The target was a helix-turn-helix transcriptional regulator from Mycobacteriales, or possibly one domain of it.

Target sequence: MTIKKAQLGRVDVRRFNIEEVAGIIGTSPSAVREMHKYGRGPVMYLLGKRLVCDEADLVAWVDRQKAKTARGELADQFRDPAEIDGAA

Starting antibody Fv, numbered sequentially along VH and along VL: VH: QVQLVQSGAEVKKPGSSVKVSCKASGGWSKNHLYGWVRQAPGQGLEWMGVISLLDGDTDYPQRFQGRVTITADESTATAYMELRSLRSDDTAVYYCARLDKYDGLGPPISYWGQGTLVTVSS VL: DIQMTQSPSSLSASVGDRVTITCRASDMVSEYLNWYQHKPGEAPKLLIYSASNLYTGVPSRFSGSGSGTDFTLTINNLQPEDFATYYCQQTNSVPFSFGGGTKVEIK

Structure prediction before any mutation:
């Protein structure tokens, strides 16, 4: 069912349901429900009876996962603070 | 301003049950989780279980499975923990805990009740 | 269930010291690790959530680090009000288990 612009109030706000979030991040809908229940997933809220995730919140969550992984890999390459502090 | 106010201290006999209440003021949302933590004398903090206000689902550690029931009453913004078949080693301070979700960063305990001393003795 | 092991179980320190407390999980908990401070006669309070995020109102001399299974709480410039017992807690999976605690005592 297509939701009309006037019924949503804002056409530029994209929202994803549980199944769409699962598809985007590469997991099952049940895993997304558990992640939301226990606060590990992207921010979701009830719109009526349905859990939804705004695009901006999904993007923010994905970006945070990427930053954690990239920092871990880069941090593993650091040897000690003396090497970092050599220019002081 | 969030406050969790627990019911008063109780003295119980072995084999009986206790039900501790936790009234929330300053917020009650389907996105909240309510948990219970106890501390027996000379011991550390022990997790007892949680209820999700989203779907009413509960989870308990195996050692409490069958003896503990956690419930919530939306109309009074009150969470409850009932512990049955009390033993002397259930003597402890019982804390109500509200867990908040922080943008997918897990649900830390942001607010604690003042604690309820339950003493189990003959 | 995930077991959380803290070390040391206690330590003695002086005002101004830097202290380090460690927490190890028996299985992967990613970054879902919280730190609490507990003083006798008071309810515990949250210090650090998700391994390294400072909770609002907590002094910046507290910091957390680690991921996966190994985590550290650091207190720089220890203050008189910091003498307490500290607990880690994982929230990766139910049940949300606590570590055994670390008592920080004045020397």

All structures and binding changes here were computed predictions, and none was measured.

The first design combined VH L105S with VL N92R and, compared with the starting antibody, showed no real change in predicted affinity. VH Leu105, in CDR-H3, had made a backbone-to-backbone hydrogen bond with the target's Gly39 (residues without a chain label are the target's), which serine only grazed. The new arginine in CDR-L3 kept the backbone hydrogen bond to Arg40 but brought like charges together. A new salt bridge from VH Asp103 to Arg64 may have compensated. The starting antibody remained the incumbent, the design that replacements had to beat to be carried forward.

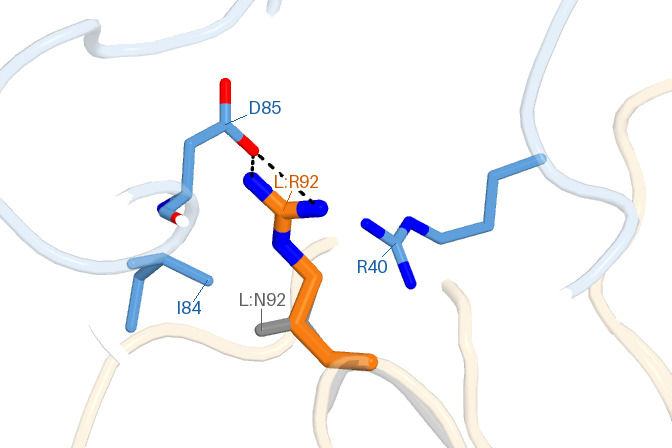
VL N92R near the target's Arg40, Ile84 and Asp85, with the old binder overlaid on the new pose, the old side chain gray, the new one orange and target residues blue. Dashes in these pictures mark polar contacts in a single prediction; only those that persist from model to model count as bonds in the text.

With VH P107L and VL Y32V, the predicted hold on the target loosened sharply. VH Pro107 had rested against Tyr38, while VL Tyr32, in CDR-L1, had lain along Arg40 and hydrogen-bonded to its backbone. The variant could not be placed reliably, so neither replacement could be singled out.

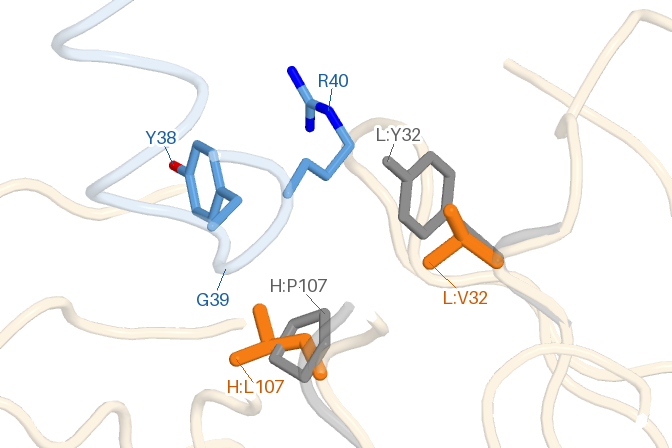
VH P107L and VL Y32V laid onto the earlier pose, with the target's Tyr38, Gly39 and Arg40.

The VL V94L design looked, in prediction, like neither a better nor a worse binder than the incumbent. Leucine met Tyr38 as valine had, and VH Leu54 picked up a contact with Lys37. This CDR-L3 position apparently had room for a slightly larger aliphatic side chain but did not reward it.

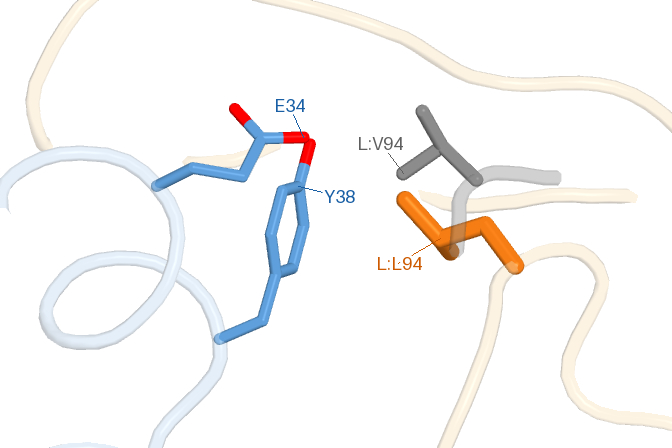
VL V94L with the target's Glu34 and Tyr38.

VH L33R was one to drop, predicted to bind far worse. The CDR-H1 leucine had leaned on Tyr38, and with arginine no dependable pose emerged. A long, charged side chain probably suited this nonpolar contact poorly, particularly with Lys37 nearby.

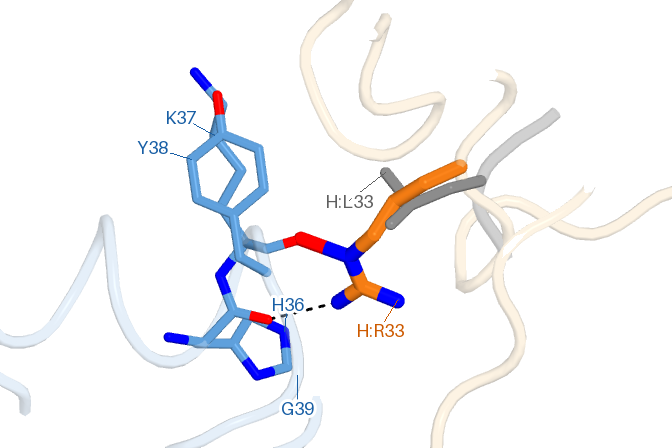
VH L33R with the target's His36, Lys37, Tyr38 and Gly39.

With VH G104N and VH P107V, predicted engagement with the target intensified. VH Gly104 had bonded backbone to backbone with Gly41. Asparagine bonded to Gly39 instead, lay against Arg64 and took over the backbone hydrogen bond that VH Asp103 had made to that arginine. Valine preserved proline's contact with Tyr38, and VH Lys101 traded a bond to the Lys37 backbone for one to His36. A neutral, polar side chain plausibly suited the surface around Arg64, although the credit belonged to the pair. This design became the incumbent.

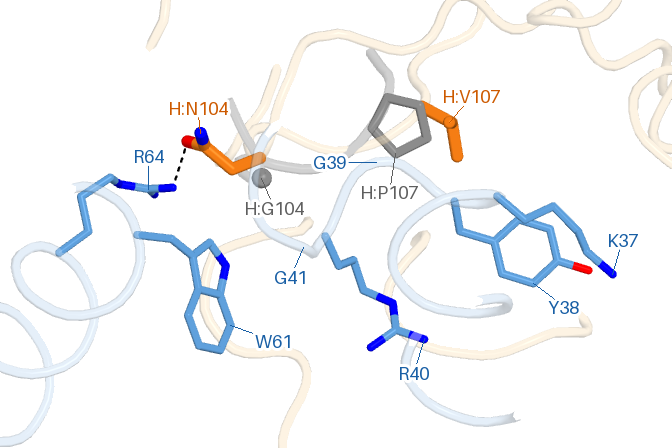
VH G104N and VH P107V with the target's Lys37 through Gly41, Trp61 and Arg64.

Compared with that incumbent, the design carrying VH Y102V and VH G106D showed a large loss of predicted affinity. VH Tyr102 had only brushed Gly39, and valine made no lasting contact. VH Gly106 had hydrogen-bonded to the Gly39 backbone, whereas aspartate merely skimmed Tyr38, Gly39 and Arg40. Despite new hydrogen bonds elsewhere, packing against Val43, Arg64 and Lys68 disappeared. Glycine may have let the two loops approach closely, though the tyrosine could also have supported CDR-H3.

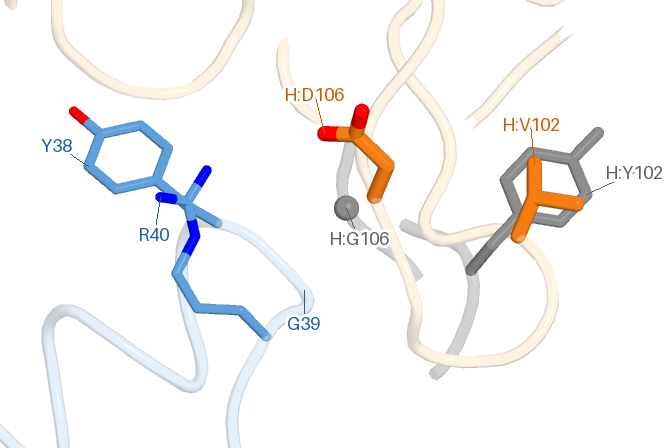
VH G106D and VH Y102V with the target's Tyr38, Gly39 and Arg40.

With VH N104R and VL E31R, the modelled hold loosened greatly. The VH arginine kept the Gly39 bond and still lay against Arg64, but lost the hydrogen bond to it and set positive charge beside positive charge. VL Glu31 had formed a salt bridge with Arg64 and touched Lys68; its replacement turned to Ala82 and Glu83. Repulsion from this basic helix was a reasonable explanation for the pair's result.

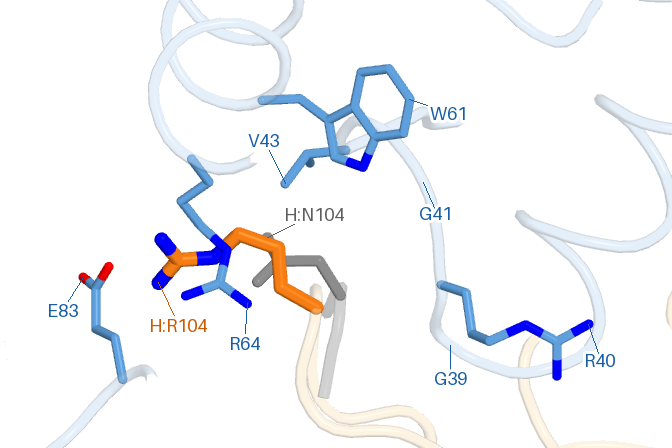
VH N104R with the target's Gly39 through Gly41, Val43, Trp61, Arg64 and Glu83.

The VL V94W design looked like a worse binder than the incumbent in the model. Tryptophan still met Tyr38, but the surroundings shifted: VH Val50 reached Tyr38, VH Leu33 reached Lys37, and VH Asp59 replaced VH Asp55 in a salt bridge to that lysine. Since leucine had been tolerated, the large ring may have exceeded the available space.

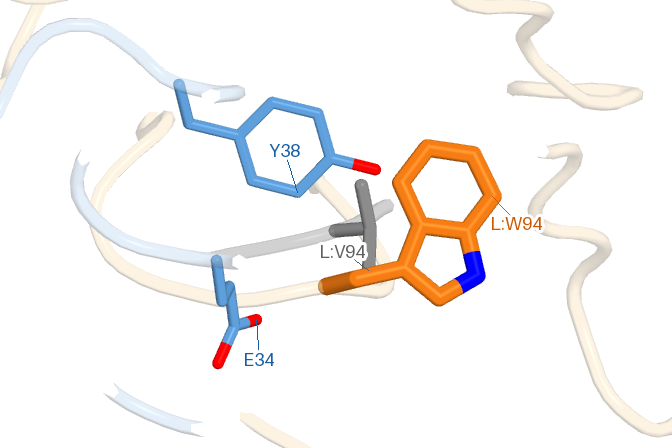
VL V94W with the target's Glu34 and Tyr38.

VH V107Q with VL E31S was dropped, its predicted binding far worse. The pair removed a nonpolar partner of Tyr38 and the glutamate that had engaged Arg64 and Lys68. No trustworthy pose remained to show which loss mattered more.

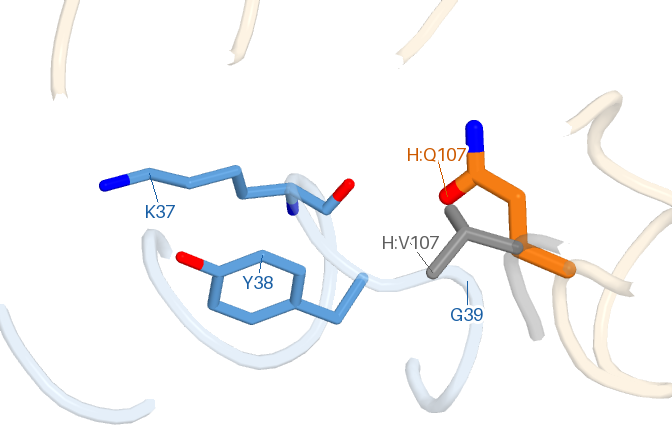
VH V107Q with the target's Lys37, Tyr38 and Gly39.

With VH L33V and VL Y32L, predicted engagement faded. Valine still touched Tyr38 and leucine still touched Arg40, while VL Glu31 left Lys68 and gained a salt bridge to Arg71. Both smaller side chains may have covered their partners less well, but the contacts did not clearly explain the decline.

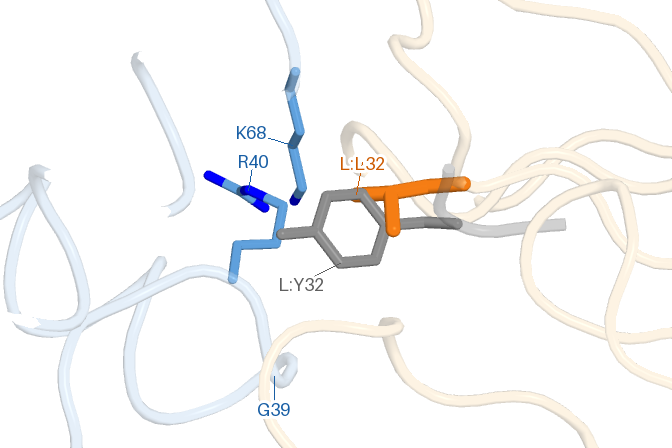
VL Y32L with the target's Gly39, Arg40 and Lys68.

Relative to the incumbent, the design carrying VH D55Y showed a gain in predicted affinity. The CDR-H2 aspartate had formed a salt bridge with Lys37. Tyrosine spread across Arg33, His36, Lys37 and Leu51 and hydrogen-bonded to His36, while VH Lys101 lost a bond to that histidine and VL Glu31 lost its Lys68 contact. Long basic side chains offer hydrocarbon surface as well as charge, and covering it probably outweighed the lost bridge, especially as VH Asp57 still paired with Lys37. This became the incumbent, carrying VH G104N and VH P107V with it.

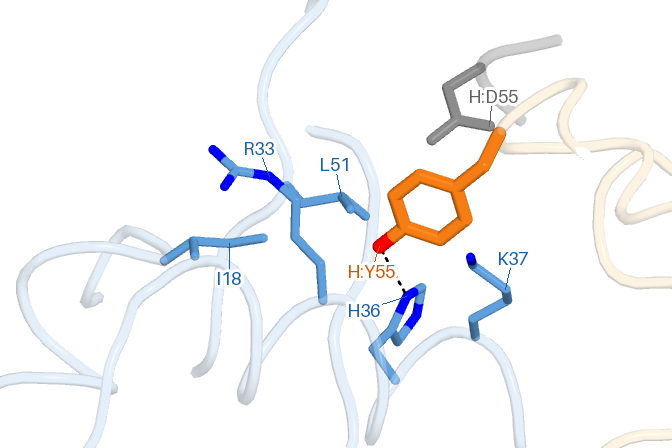
VH D55Y with the target's Ile18, Arg33, His36, Lys37 and Leu51.

With VH L33E and VL N92T, the predicted hold loosened. Glutamate lay against Lys37, without a salt bridge, and abandoned leucine's contact with Tyr38. Threonine kept the backbone bond to Arg40. The lost Tyr38 contact was the likelier cause, though it was not isolated.

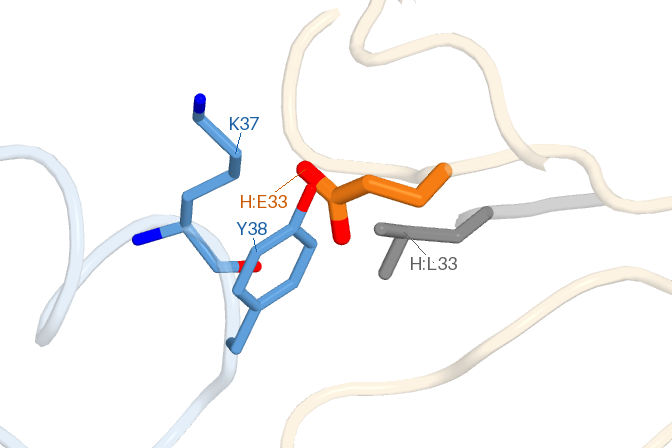
VH L33E with the target's Lys37 and Tyr38.

The VH L33D design looked like a far worse binder in prediction. Where leucine had sat against Tyr38, the short aspartate scarcely reached it or Lys37, and VH Asn104 lost its grip on Arg64. Alongside the arginine result, this suggested that the position needed nonpolar bulk and tolerated neither charge.

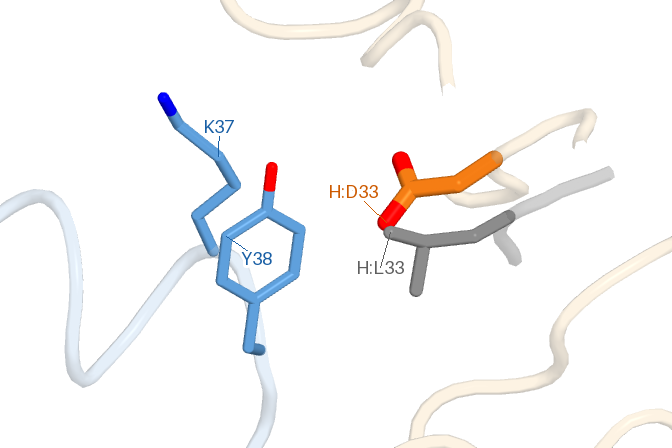
VH L33D with the target's Lys37 and Tyr38.

VH D103G brought no predicted gain and no loss. Aspartate had rested on Val43, which glycine hardly reached. VH Asn104 lost its Gly39 bond and its packing against Arg64, while VL Glu31 regained Lys68. The aspartate seemed dispensable, though the contacts did not explain why these losses cost so little.

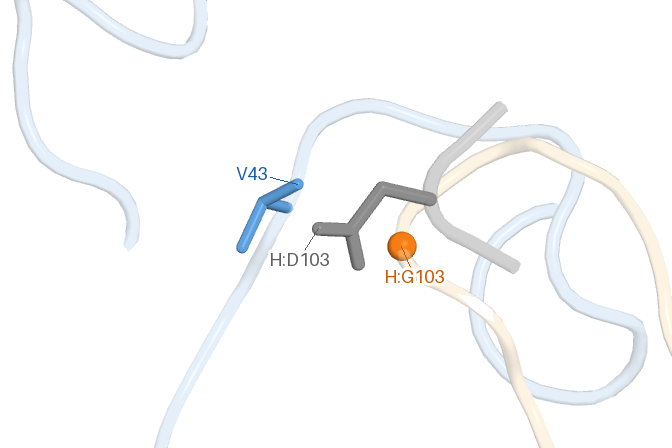
VH D103G with the target's Val43.

With VH V107W and VL E31Q, predicted engagement fell away steeply. Valine had met Tyr38, and the glutamate had by then been bridging to Arg71. The variant had no credible pose. Tryptophan might have crowded Tyr38, but this design alone could not separate the replacements.

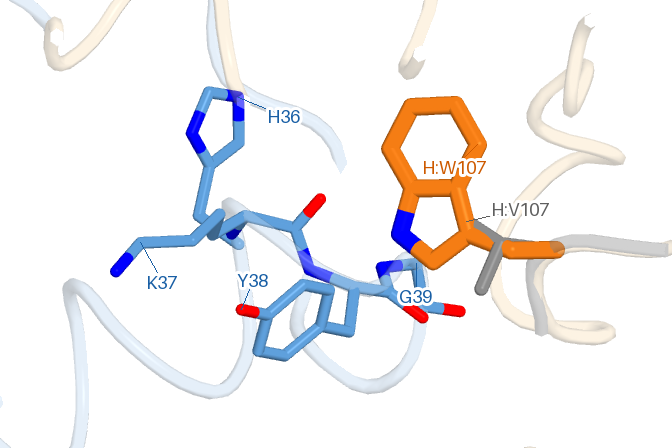
VH V107W laid onto the earlier pose, with the target's His36 through Gly39.

Against the incumbent, the design carrying VL F96V showed essentially unchanged predicted affinity. The CDR-L3 phenylalanine had pressed against Tyr38, whereas valine made only glancing contact. VH Asp59 gained a hydrogen bond to Tyr38 and a salt bridge to Lys37, perhaps making up the difference.

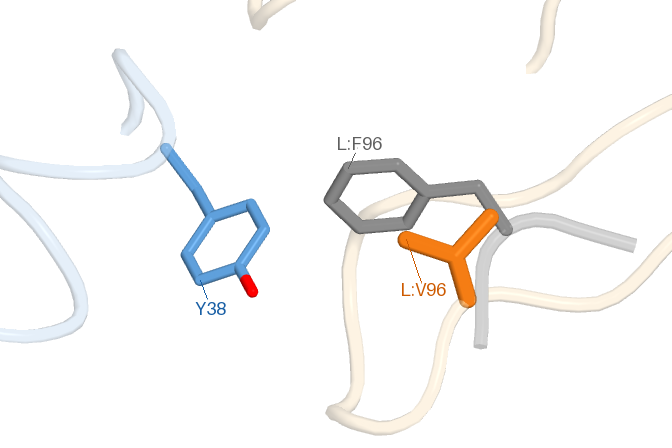
VL F96V with the target's Tyr38.

With VL E31Q alone, the predicted hold was about the same. Glutamine exchanged the Arg71 salt bridge for a hydrogen bond to Lys68, and VH Lys101 gained a bond to His36 while leaving Lys37. Negative charge was apparently optional here, which pointed to VH V107W as the main cause of the earlier pair's large loss.

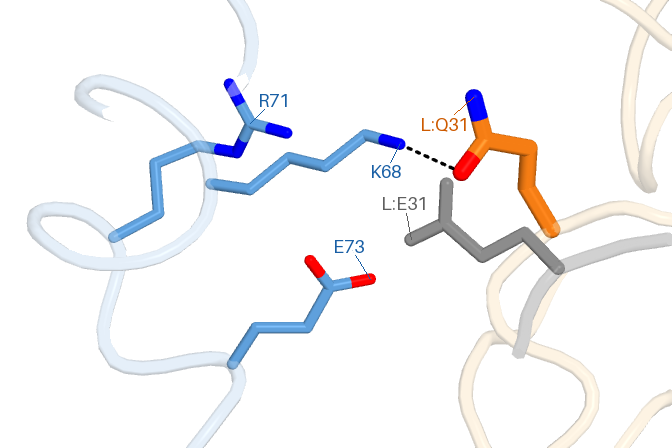
VL E31Q with the target's Lys68, Arg71 and Glu73.

The best design overall carried VH D55Y, VH G104N and VH P107V. It was predicted to bind far better than the starting antibody, with moderate confidence in the modelled interface.

Final sequence: VH: QVQLVQSGAEVKKPGSSVKVSCKASGGWSKNHLYGWVRQAPGQGLEWMGVISLLYGDTDYPQRFQGRVTITADESTATAYMELRSLRSDDTAVYYCARLDKYDNLGVPISYWGQGTLVTVSS VL: DIQMTQSPSSLSASVGDRVTITCRASDMVSEYLNWYQHKPGEAPKLLIYSASNLYTGVPSRFSGSGSGTDFTLTINNLQPEDFATYYCQQTNSVPFSFGGGTKVEIK

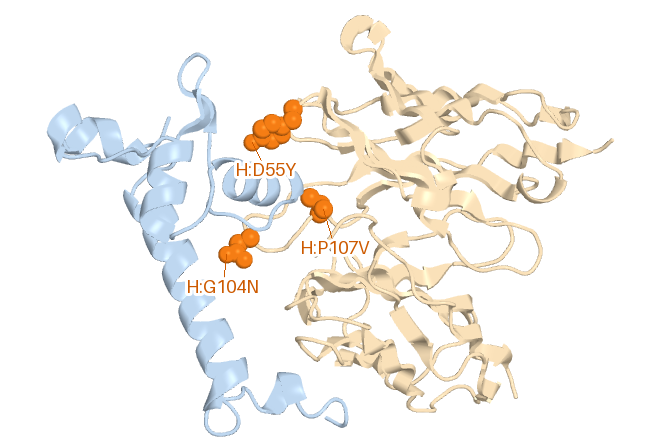
The final complex, with the target pale blue, the binder pale orange and side chains that differ from the start as orange spheres.

The predictions favored surrounding the target's Tyr38 with moderately sized nonpolar side chains: leucine at VH 33, valine at VH 107, and valine or leucine at VL 94. They favored tyrosine at VH 55 across Arg33, His36, Lys37 and Leu51, the only gain traced to a single replacement, with VH Asp57 still paired to Lys37. Along the Gly39–Arg40 loop, the best design used backbone hydrogen bonds from VH Asn104, VH Leu105, VH Gly106 and VL Asn92, with VL Tyr32 against Arg40. The basic helix bearing Arg64, Lys68 and Arg71 suited neutral polar or acidic partners, namely asparagine at VH 104 and glutamate or glutamine at VL 31. VH 103 and VL 96 tolerated smaller residues.

The predictions disfavored charge at VH 33 and tryptophan at VL 94 and, probably, VH 107. On the less certain evidence of paired replacements, they also argued against arginines facing the basic helix, leucine or glutamine at VH 107, shrinking VL Tyr32 and giving up VH Gly106.